# Substitutions in a minibinder directed at an Acidobacteriota phosphoribosyltransferase domain

The target was a phosphoribosyltransferase domain-containing protein from an Acidobacteriota bacterium.

Target sequence: MRRAIATRSSLRKKIKKTFSEKAIAKRIAKLGATIRKDAGDSHVLLLGILKGASFFLADLARAIPGEVSYGFIDVVRETADTEVAAATQINFLSWINISGKNVYLLKDVVSSGVIENYLLTQLRQKKPANLKLVALLDRADLRTVDISPDYSAFKVDHGGSYVGYGLELEGKHGNLPWIGRM

Starting minibinder sequence: MSRRDRRLLRRLRRILRRKVERYRREHPAVARVEERIDEEKLTVIASLYDEHGNLVTEFIVSEPR

Predicted starting complex, target first:
């Protein structure tokens, strides 16, 4: 058992540190200041898309001066059956009235933009005073719909899987204090 | 819409309804289900509401990427 576990571990790709804890903290502080300036003296509502945006939301909420509240949206993608279907389940974990509020939707990685576009469309129907998309990582090279984050911490155009700072791969590495690439 | 598209949408709706039925068995607080079809994107959607009219869950079923 122990030897077999070590063998599996030795076959995994090494994680290449891409954004250090310090680099992340600097970008979060800058985003927090930018969001407060954008919102003026209004209350800011952060909506985090779980679970990849968890660390991002926690740090960003603490980096925005003045009044901030937050909520969560859980997005679960199921492996398609052997059929021709893909399924997504979106859970609104608590009711938050966003009408008339300055709302910032937080995503860990914006790639195709499909789920983000859907959520933005649905949230606009609730008539927020402002609705913007904020990405931790913007992978514009993978975009398949006509949207872009209004703000991002980092823009990336390299393939591969990012881990750390709330980003998991196969349930692992999400607790790294930095972002790496596998 | 084409014969292929109609066939696909019927299949996607069966999958959608199966997921909704499974969810409702586990979540008796669901009071209402609204279904809709986006024919242009070949996507079927169910929106599930509680007794107070709050949207609690949505299922979105479409072709794989």
């Amino acid at each position: 058992m122990r030897r077999a576990i070590a063998t599996r571990s030795s076959l995994r790709k090494k994680i290449k540190k891409t954004f250090s804890e310090k680099a992340i903290a600097k970008r979060i502080a800058k985003l927090g200041a930018t969001i407060r300036k954008d919102a003026g003296d209004s209350h800011v509502l952060l909506l985090g898309i779980l679970k990849g945006a968890s660390f991002f939301l926690a740090d960003l909420a603490r980096a925005i001066p003045g009044e901030v509240s937050y909520g969560f949206i859980d997005v679960v993608r199921e492996t398609a059956d052997t059929e021709v279907a893909a399924a997504t389940q979106i859970n609104f974990l608590s009711w938050i009235n966003i009408s008339g509020k300055n709302v910032y939707l937080l995503k860990d990685v914006v790639s195709s933009g499909v789920i983000e576009n859907y959520l933005l469309t649905q949230l606009r129907q609730k008539k927020p005073a402002n609705l913007k998309l904020v990405a931790l990582l913007d992978r514009a090279d993978l975009r398949t719909v006509d949207i872009s984050p209004d703000y991002s911490a980092f823009k990336v155009d390299h393939g591969g899987s990012y881990v750390g700072y709330g980003l998991e791969l196969e349930g692992k590495h999400g607790n790294l204090p930095w972002i790496g690439r596998m | 819409m084409s014969r292929r598209d109609r066939r696909l949408l019927r299949r996607l709706r069966r999958i959608l309804r199966r997921k909704v039925e499974r969810y409702r068995r586990e979540h008796p607080a669901v009071a209402r289900v609204e279904e809709r079809i986006d024919e242009e994107k070949l996507t079927v959607i169910a929106s599930l509401y509680d007794e107070h009219g709050n949207l609690v869950t949505e299922f979105i079923v479409s072709e794989p990427r």

All structures and effects on binding described here were computational predictions, and none was measured.

## 1. T43L+E51R+E58G+S62E

The combination T43L+E51R+E58G+S62E was examined first, and it enhanced predicted binding. On the binder's second strand, Leu43 gained a hydrophobic contact with target Val114. On the third, Glu62 kept the backbone hydrogen bond to target Ala86 and added a salt bridge to Arg77. Gly58 remained paired with target Ile90 but gave up the glutamate's contacts with Tyr118, which binder Ile45 and Ser47 now engaged. Loop position 51 made no lasting contact either way. No single substitution could be credited, and all four were carried forward.

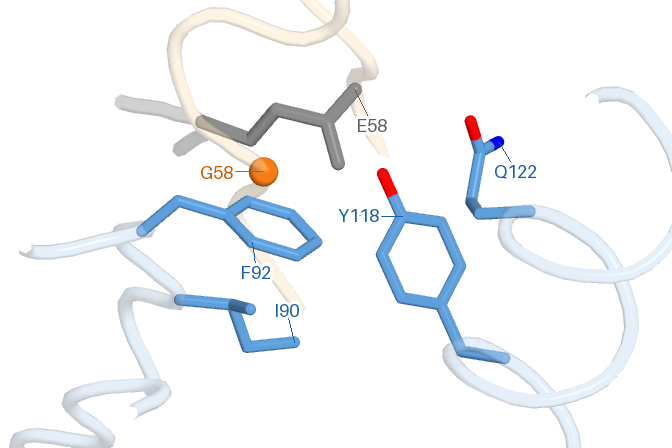
E58G near target Ile90, Phe92, Tyr118 and Gln122, with the old side chain in gray, the new in orange and target residues in blue. Dashes in these pictures mark polar contacts in a single prediction; some don't hold up in repeat predictions, and the text doesn't count them.

## 2. K19H+N54S+I60E+V61I

K19H+N54S+I60E+V61I was strongly unfavorable for predicted binding, and the mutant could not be placed reliably on the target. Binder Ile60 had rested against target Ile90, Val114, Ile115 and Tyr118, so a carboxylate in this nonpolar setting was a plausible cause. However, the substitutions also removed binder Lys19, which had formed a salt bridge with target Glu78.

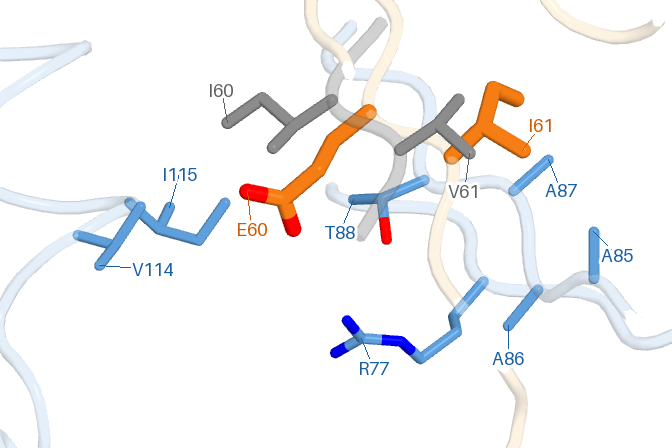
I60E and V61I near target Ala85, Ala86, Ala87, Thr88, Val114 and Ile115.

## 3. K19Y+T57K+G58E+V61L

With K19Y+T57K+G58E+V61L, modelled binding deteriorated relative to the best design so far. Tyr19, on the binder's first helix, exchanged the salt bridge to target Glu78 for a hydrogen bond. Lys57 still bonded to target Gln89 and Asn91, and Leu61 lay against Ala85 and Ala87. Glu58 regained its hydrogen bond to target Tyr118, but binder Ile45 and Ser47 lost that ring, and Ser47 also lost target Gln122. The glutamate may therefore have displaced more useful contacts.

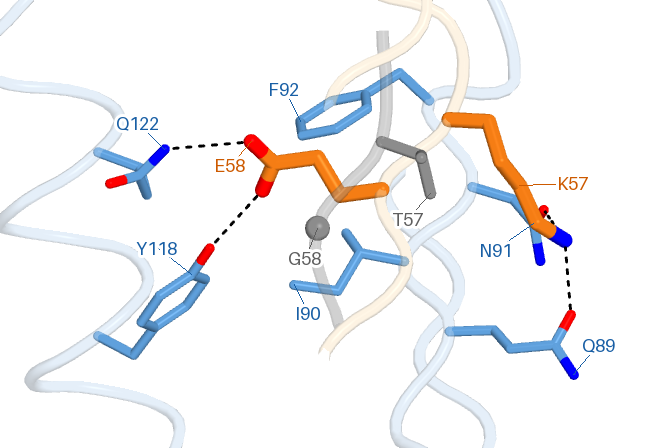
T57K and G58E near target Gln89, Ile90, Asn91, Phe92 and Tyr118.

## 4. P64L

The prediction placed P64L above the best design so far. Just beyond the binder's third strand, Pro64 had touched target Val84 and Ala85. Leucine kept these contacts, reached Glu83 and formed a backbone hydrogen bond with Val84. Because proline lacks an amide hydrogen, its replacement probably allowed the strand pairing to extend. The substitution was retained.

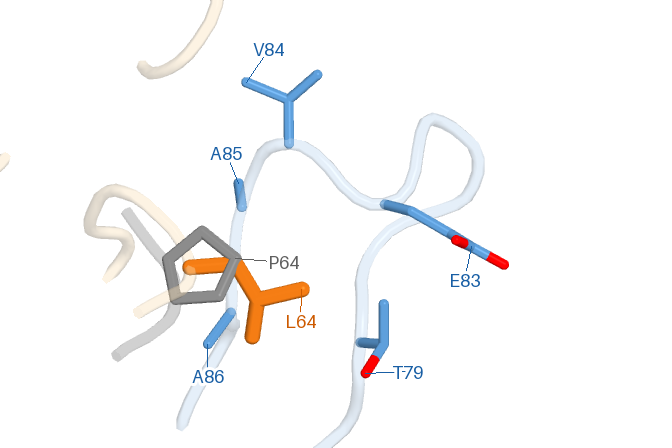
P64L beside target Glu83, Val84 and Ala85.

## 5. R11D+S47R+L55F+F59A

The R11D+S47R+L55F+F59A mutant was predicted to bind far less strongly. Binder position 11 lost its contact with target Val84, and truncating Phe59 removed the ring that had covered target Gln89. Arg47 bonded to the backbone of target Tyr118 and still reached Gln122, while Phe55 added contacts with Ile90 and Tyr118. Lost packing or crowding around Tyr118 could each have explained the decline.

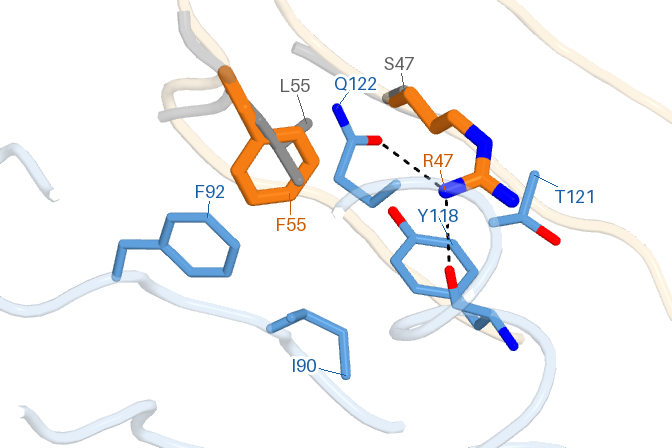
L55F and S47R near target Ile90, Phe92, Tyr118 and Gln122.

## 6. L43W+Y49L

As a result of L43W+Y49L, predicted affinity was reduced. Both positions lay on the binder's second strand. Tryptophan met target Val114 as leucine had, so its extra bulk brought no new partner. Leu49, lacking a hydroxyl, lost the hydrogen bond to target Gln122. This mutant alone could not separate the two effects.

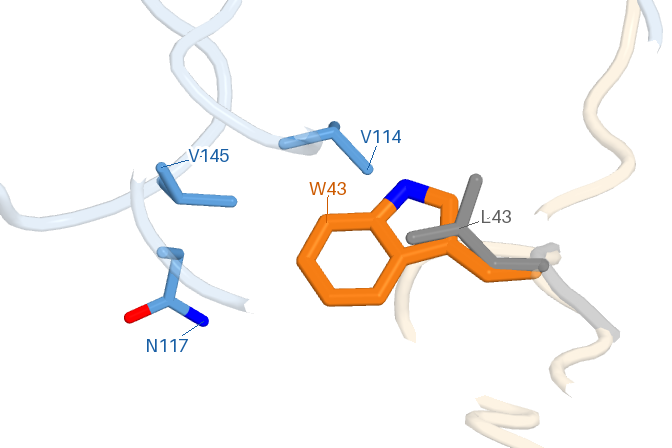
L43W near target Val114, Asn117 and Val145.

## 7. Y23S+N54Y+I60L+E62V

Y23S+N54Y+I60L+E62V diminished computed binding. Both third-strand substitutions preserved the backbone pairing, but Leu60 no longer reached target Ile90, and Val62 could not form the salt bridge to Arg77. Ser23 lost a marginal contact, and Tyr54 traded a hydrogen bond to target Lys126 for packing against that residue and Trp95. The result suggested that backbone pairing needed support from well-matched side chains.

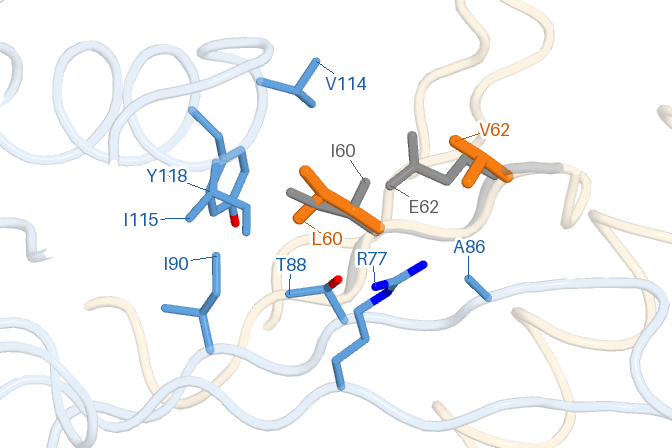
I60L and E62V near target Arg77, Ala86, Ile90, Val114 and Tyr118.

## 8. G58M+E62F

G58M+E62F was highly unfavorable for modelled binding. Met58 lay against target Phe92 and Gln122, but the binder's Ser47 and Tyr49 lost their hydrogen bonds to target Tyr118 and Gln122, respectively, and Leu43 shifted from Val114 to Tyr118. Phe62 touched target Ala86 at the expense of the Arg77 salt bridge. A side chain at position 58 again appeared to disturb the second strand's contacts, although the lost charge pair may have mattered as much.

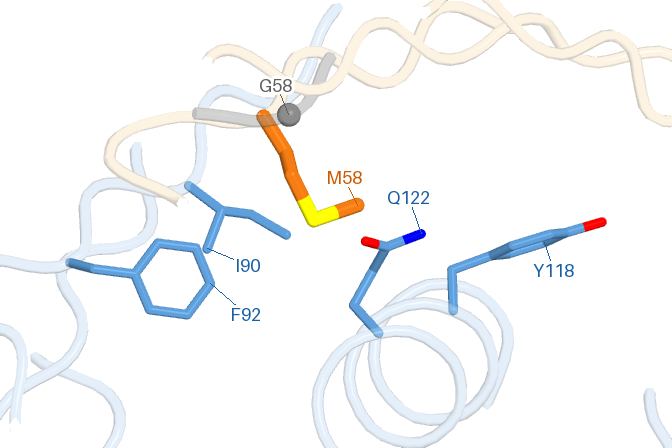
G58M near target Ile90, Phe92, Tyr118 and Gln122.

## 9. N54K

With N54K, predicted binding remained essentially unchanged. This binder loop position lost its hydrogen bond to target Lys126, and the new lysine only grazed Trp95. The bond therefore seemed dispensable, as exposed polar contacts often are. The substitution was not adopted.

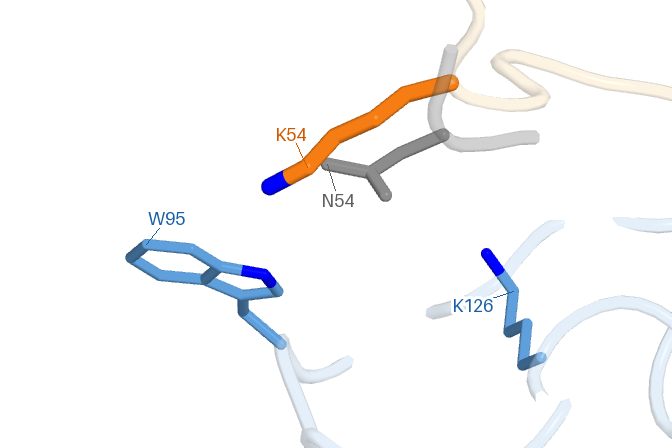
N54K near target Trp95 and Lys126.

## 10. S47A

The calculation placed S47A below the best design so far. Binder Ser47 had hydrogen-bonded to both Tyr118 and Gln122 on a target helix, whereas alanine merely brushed them. Other contacts shifted, including a new backbone bond between binder Val56 and target Phe92, but did not compensate. Since only a hydroxyl had been removed, this was fairly direct evidence that hydrogen bonding at position 47 was valuable.

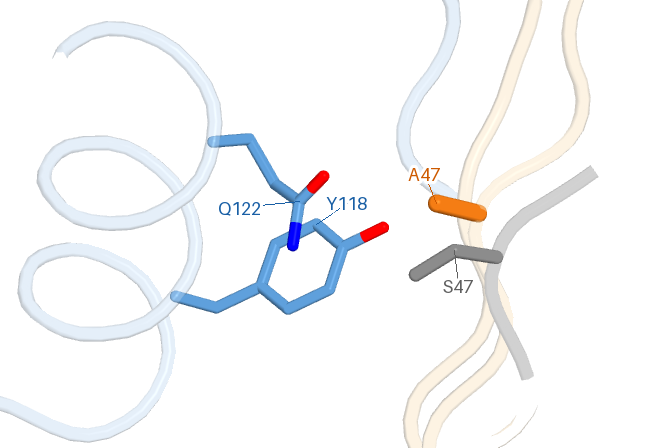
S47A beside target Tyr118 and Gln122.

## 11. R11K+R18Y+A46V+N54R

The R11K+R18Y+A46V+N54R mutant was expected to bind about as strongly as the best design so far. Lys11 lost the contact with target Val84, and Arg54 leaned on Trp95 instead of bonding to Lys126. Binder position 18 stayed clear of the target, and position 46 remained at the fringe of Tyr118. These sites appeared tolerant, and none of the substitutions was kept.

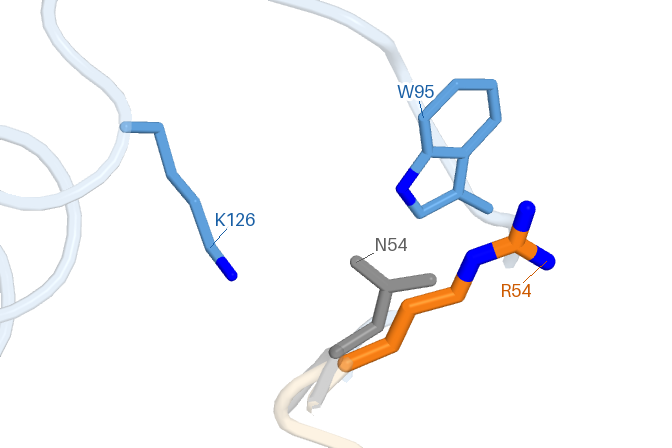
N54R near target Trp95 and Lys126.

## 12. L12N+T57F+I60Y+L64Y

L12N+T57F+I60Y+L64Y caused a large loss of predicted affinity, leaving no dependable model of the complex. Phe57 could not reproduce the threonine's side-chain hydrogen bonding at target Ile90 and Asn91, and Tyr60 may have been too large for the space between target Ile90, Val114 and Tyr118. With binder positions 12 and 64 also changed, the cause remained uncertain.

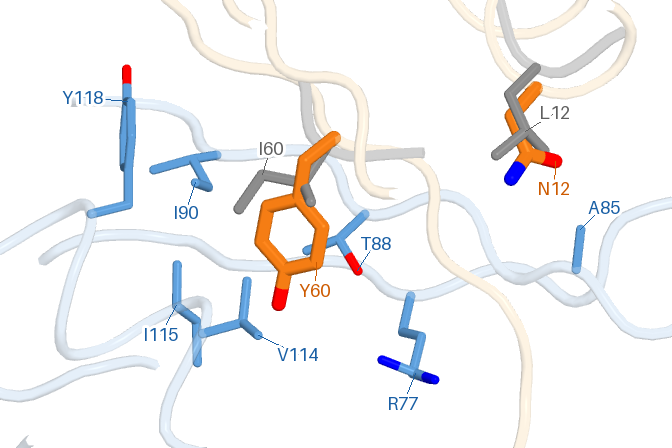
I60Y and L12N near target Ala85, Thr88, Ile90, Val114 and Tyr118.

## 13. T57S+G58E

T57S+G58E greatly diminished computed binding. Ser57 preserved the threonine's hydrogen bonds to target Ile90 and Asn91, which directed suspicion toward Glu58. As in mutant 3, the glutamate bonded to target Tyr118 while binder Ile45 and Ser47 lost it, and here Leu43 also left target Val114. Glycine probably served by leaving room for the target helix to meet the binder's second strand.

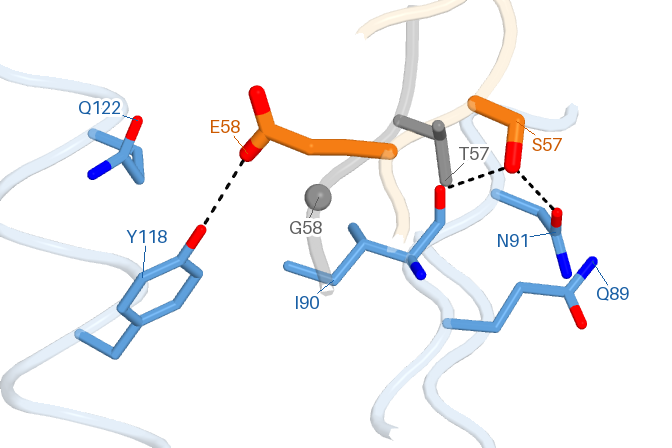
T57S and G58E near target Gln89, Ile90, Asn91 and Tyr118.

## 14. K41L+Y49L

K41L+Y49L was approximately neutral for predicted binding and was not carried forward. In a binder loop, Leu41 made fuller contact with target Thr144 and Val145 than lysine had, while Leu49 again lost the hydrogen bond to target Gln122. Either the effects cancelled or both were minor. In the latter case, Trp43 would have been the likelier liability in mutant 6.

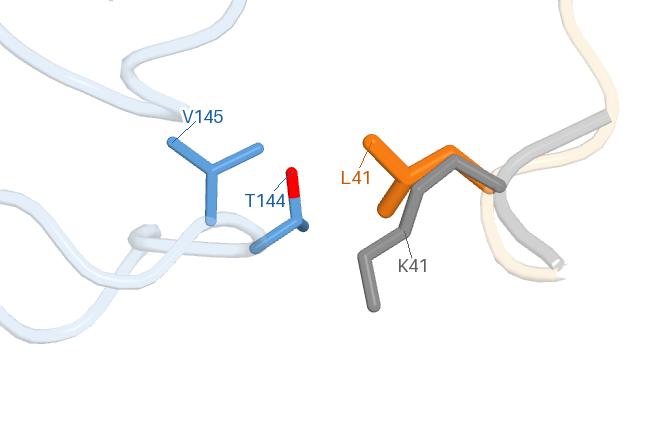
K41L beside target Thr144 and Val145.

## 15. K19Y+S47D

With K19Y+S47D, modelled binding improved on the best design so far. Tyr19 hydrogen-bonded to target Glu78 and spread its ring over Glu78, Ala80 and Ala87, while binder Arg22 took over the salt bridge. Asp47 maintained the hydrogen bonds to target Tyr118 and Gln122, perhaps more firmly as a charged acceptor. Binder Tyr49 and Asn54 lost their hydrogen bonds without preventing the gain. K19Y had also appeared in the poorer mutant 3, so neither substitution could be credited alone. Both were retained.

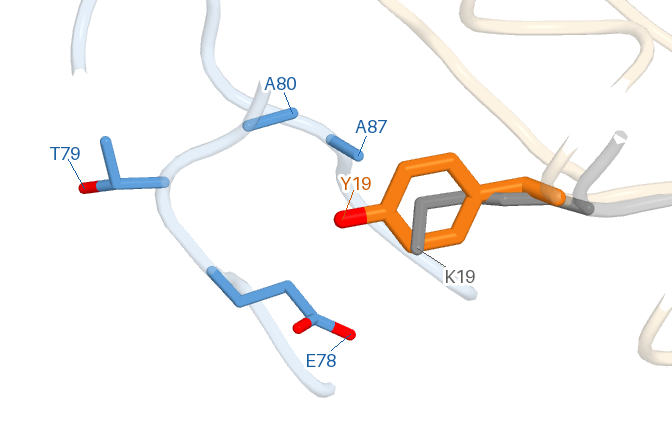
K19Y near target Glu78, Thr79, Ala80 and Ala87.

## 16. Y19F+L43M+F59M+E62I

The prediction placed Y19F+L43M+F59M+E62I far below the best design so far. Phe19 kept the ring contacts but lost the hydrogen bond to target Glu78, and Ile62 lost the salt bridge to Arg77. Met43 only skimmed target Val114, whereas Met59 still covered Gln89. Losing polar partners for these adjacent charged target residues plausibly accounted for much of the decline.

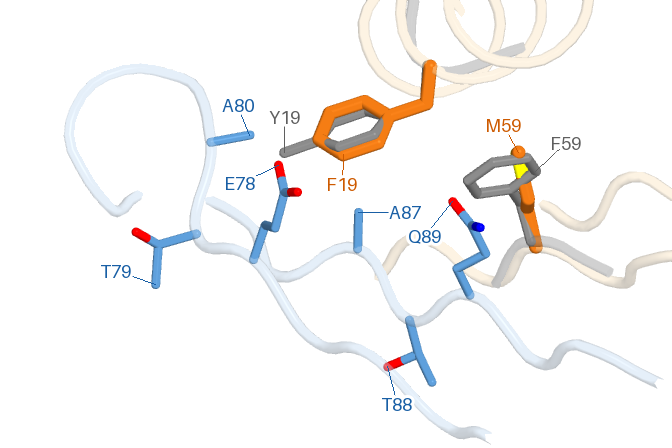
Y19F and F59M near target Glu78, Ala80, Ala87 and Gln89.

## The resulting design and the preferences of the target

Mutant 15 was the best design overall. It carried K19Y+T43L+S47D+E51R+E58G+S62E+P64L, had a confidently modelled interface and was predicted to bind far better than the starting design.

Final sequence: MSRRDRRLLRRLRRILRRYVERYRREHPAVARVEERIDEEKLLVIADLYDRHGNLVTGFIVEELR

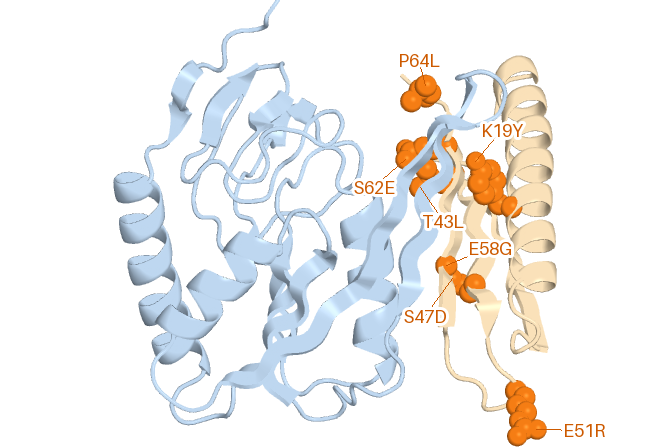
The whole final complex, with the target in pale blue, the binder in pale orange and side chains that differ from the start as orange spheres.

The predictions favored a binder whose third strand paired with the target backbone from Val84 to Phe92, extended by leucine in place of proline at position 64. Against the target helix, they favored isoleucine at 60, aliphatic residues at 43 and 45, glycine at 58 and a small hydrogen-bonding side chain, serine or aspartate, at 47. On the target strand, the preferred partners were binder Glu62 for Arg77, Tyr19 and Arg22 for Glu78, and Thr57 and Phe59 for Asn91 and Gln89. Binder positions 18, 41, 46 and 54 appeared permissive.

The predictions disfavored alanine at 47, larger side chains at 58, glutamate, tyrosine or even leucine at 60, and hydrophobic replacements for Glu62. Only P64L, N54K and S47A were examined singly, so the remaining preferences were inferred from combinations and were less certain.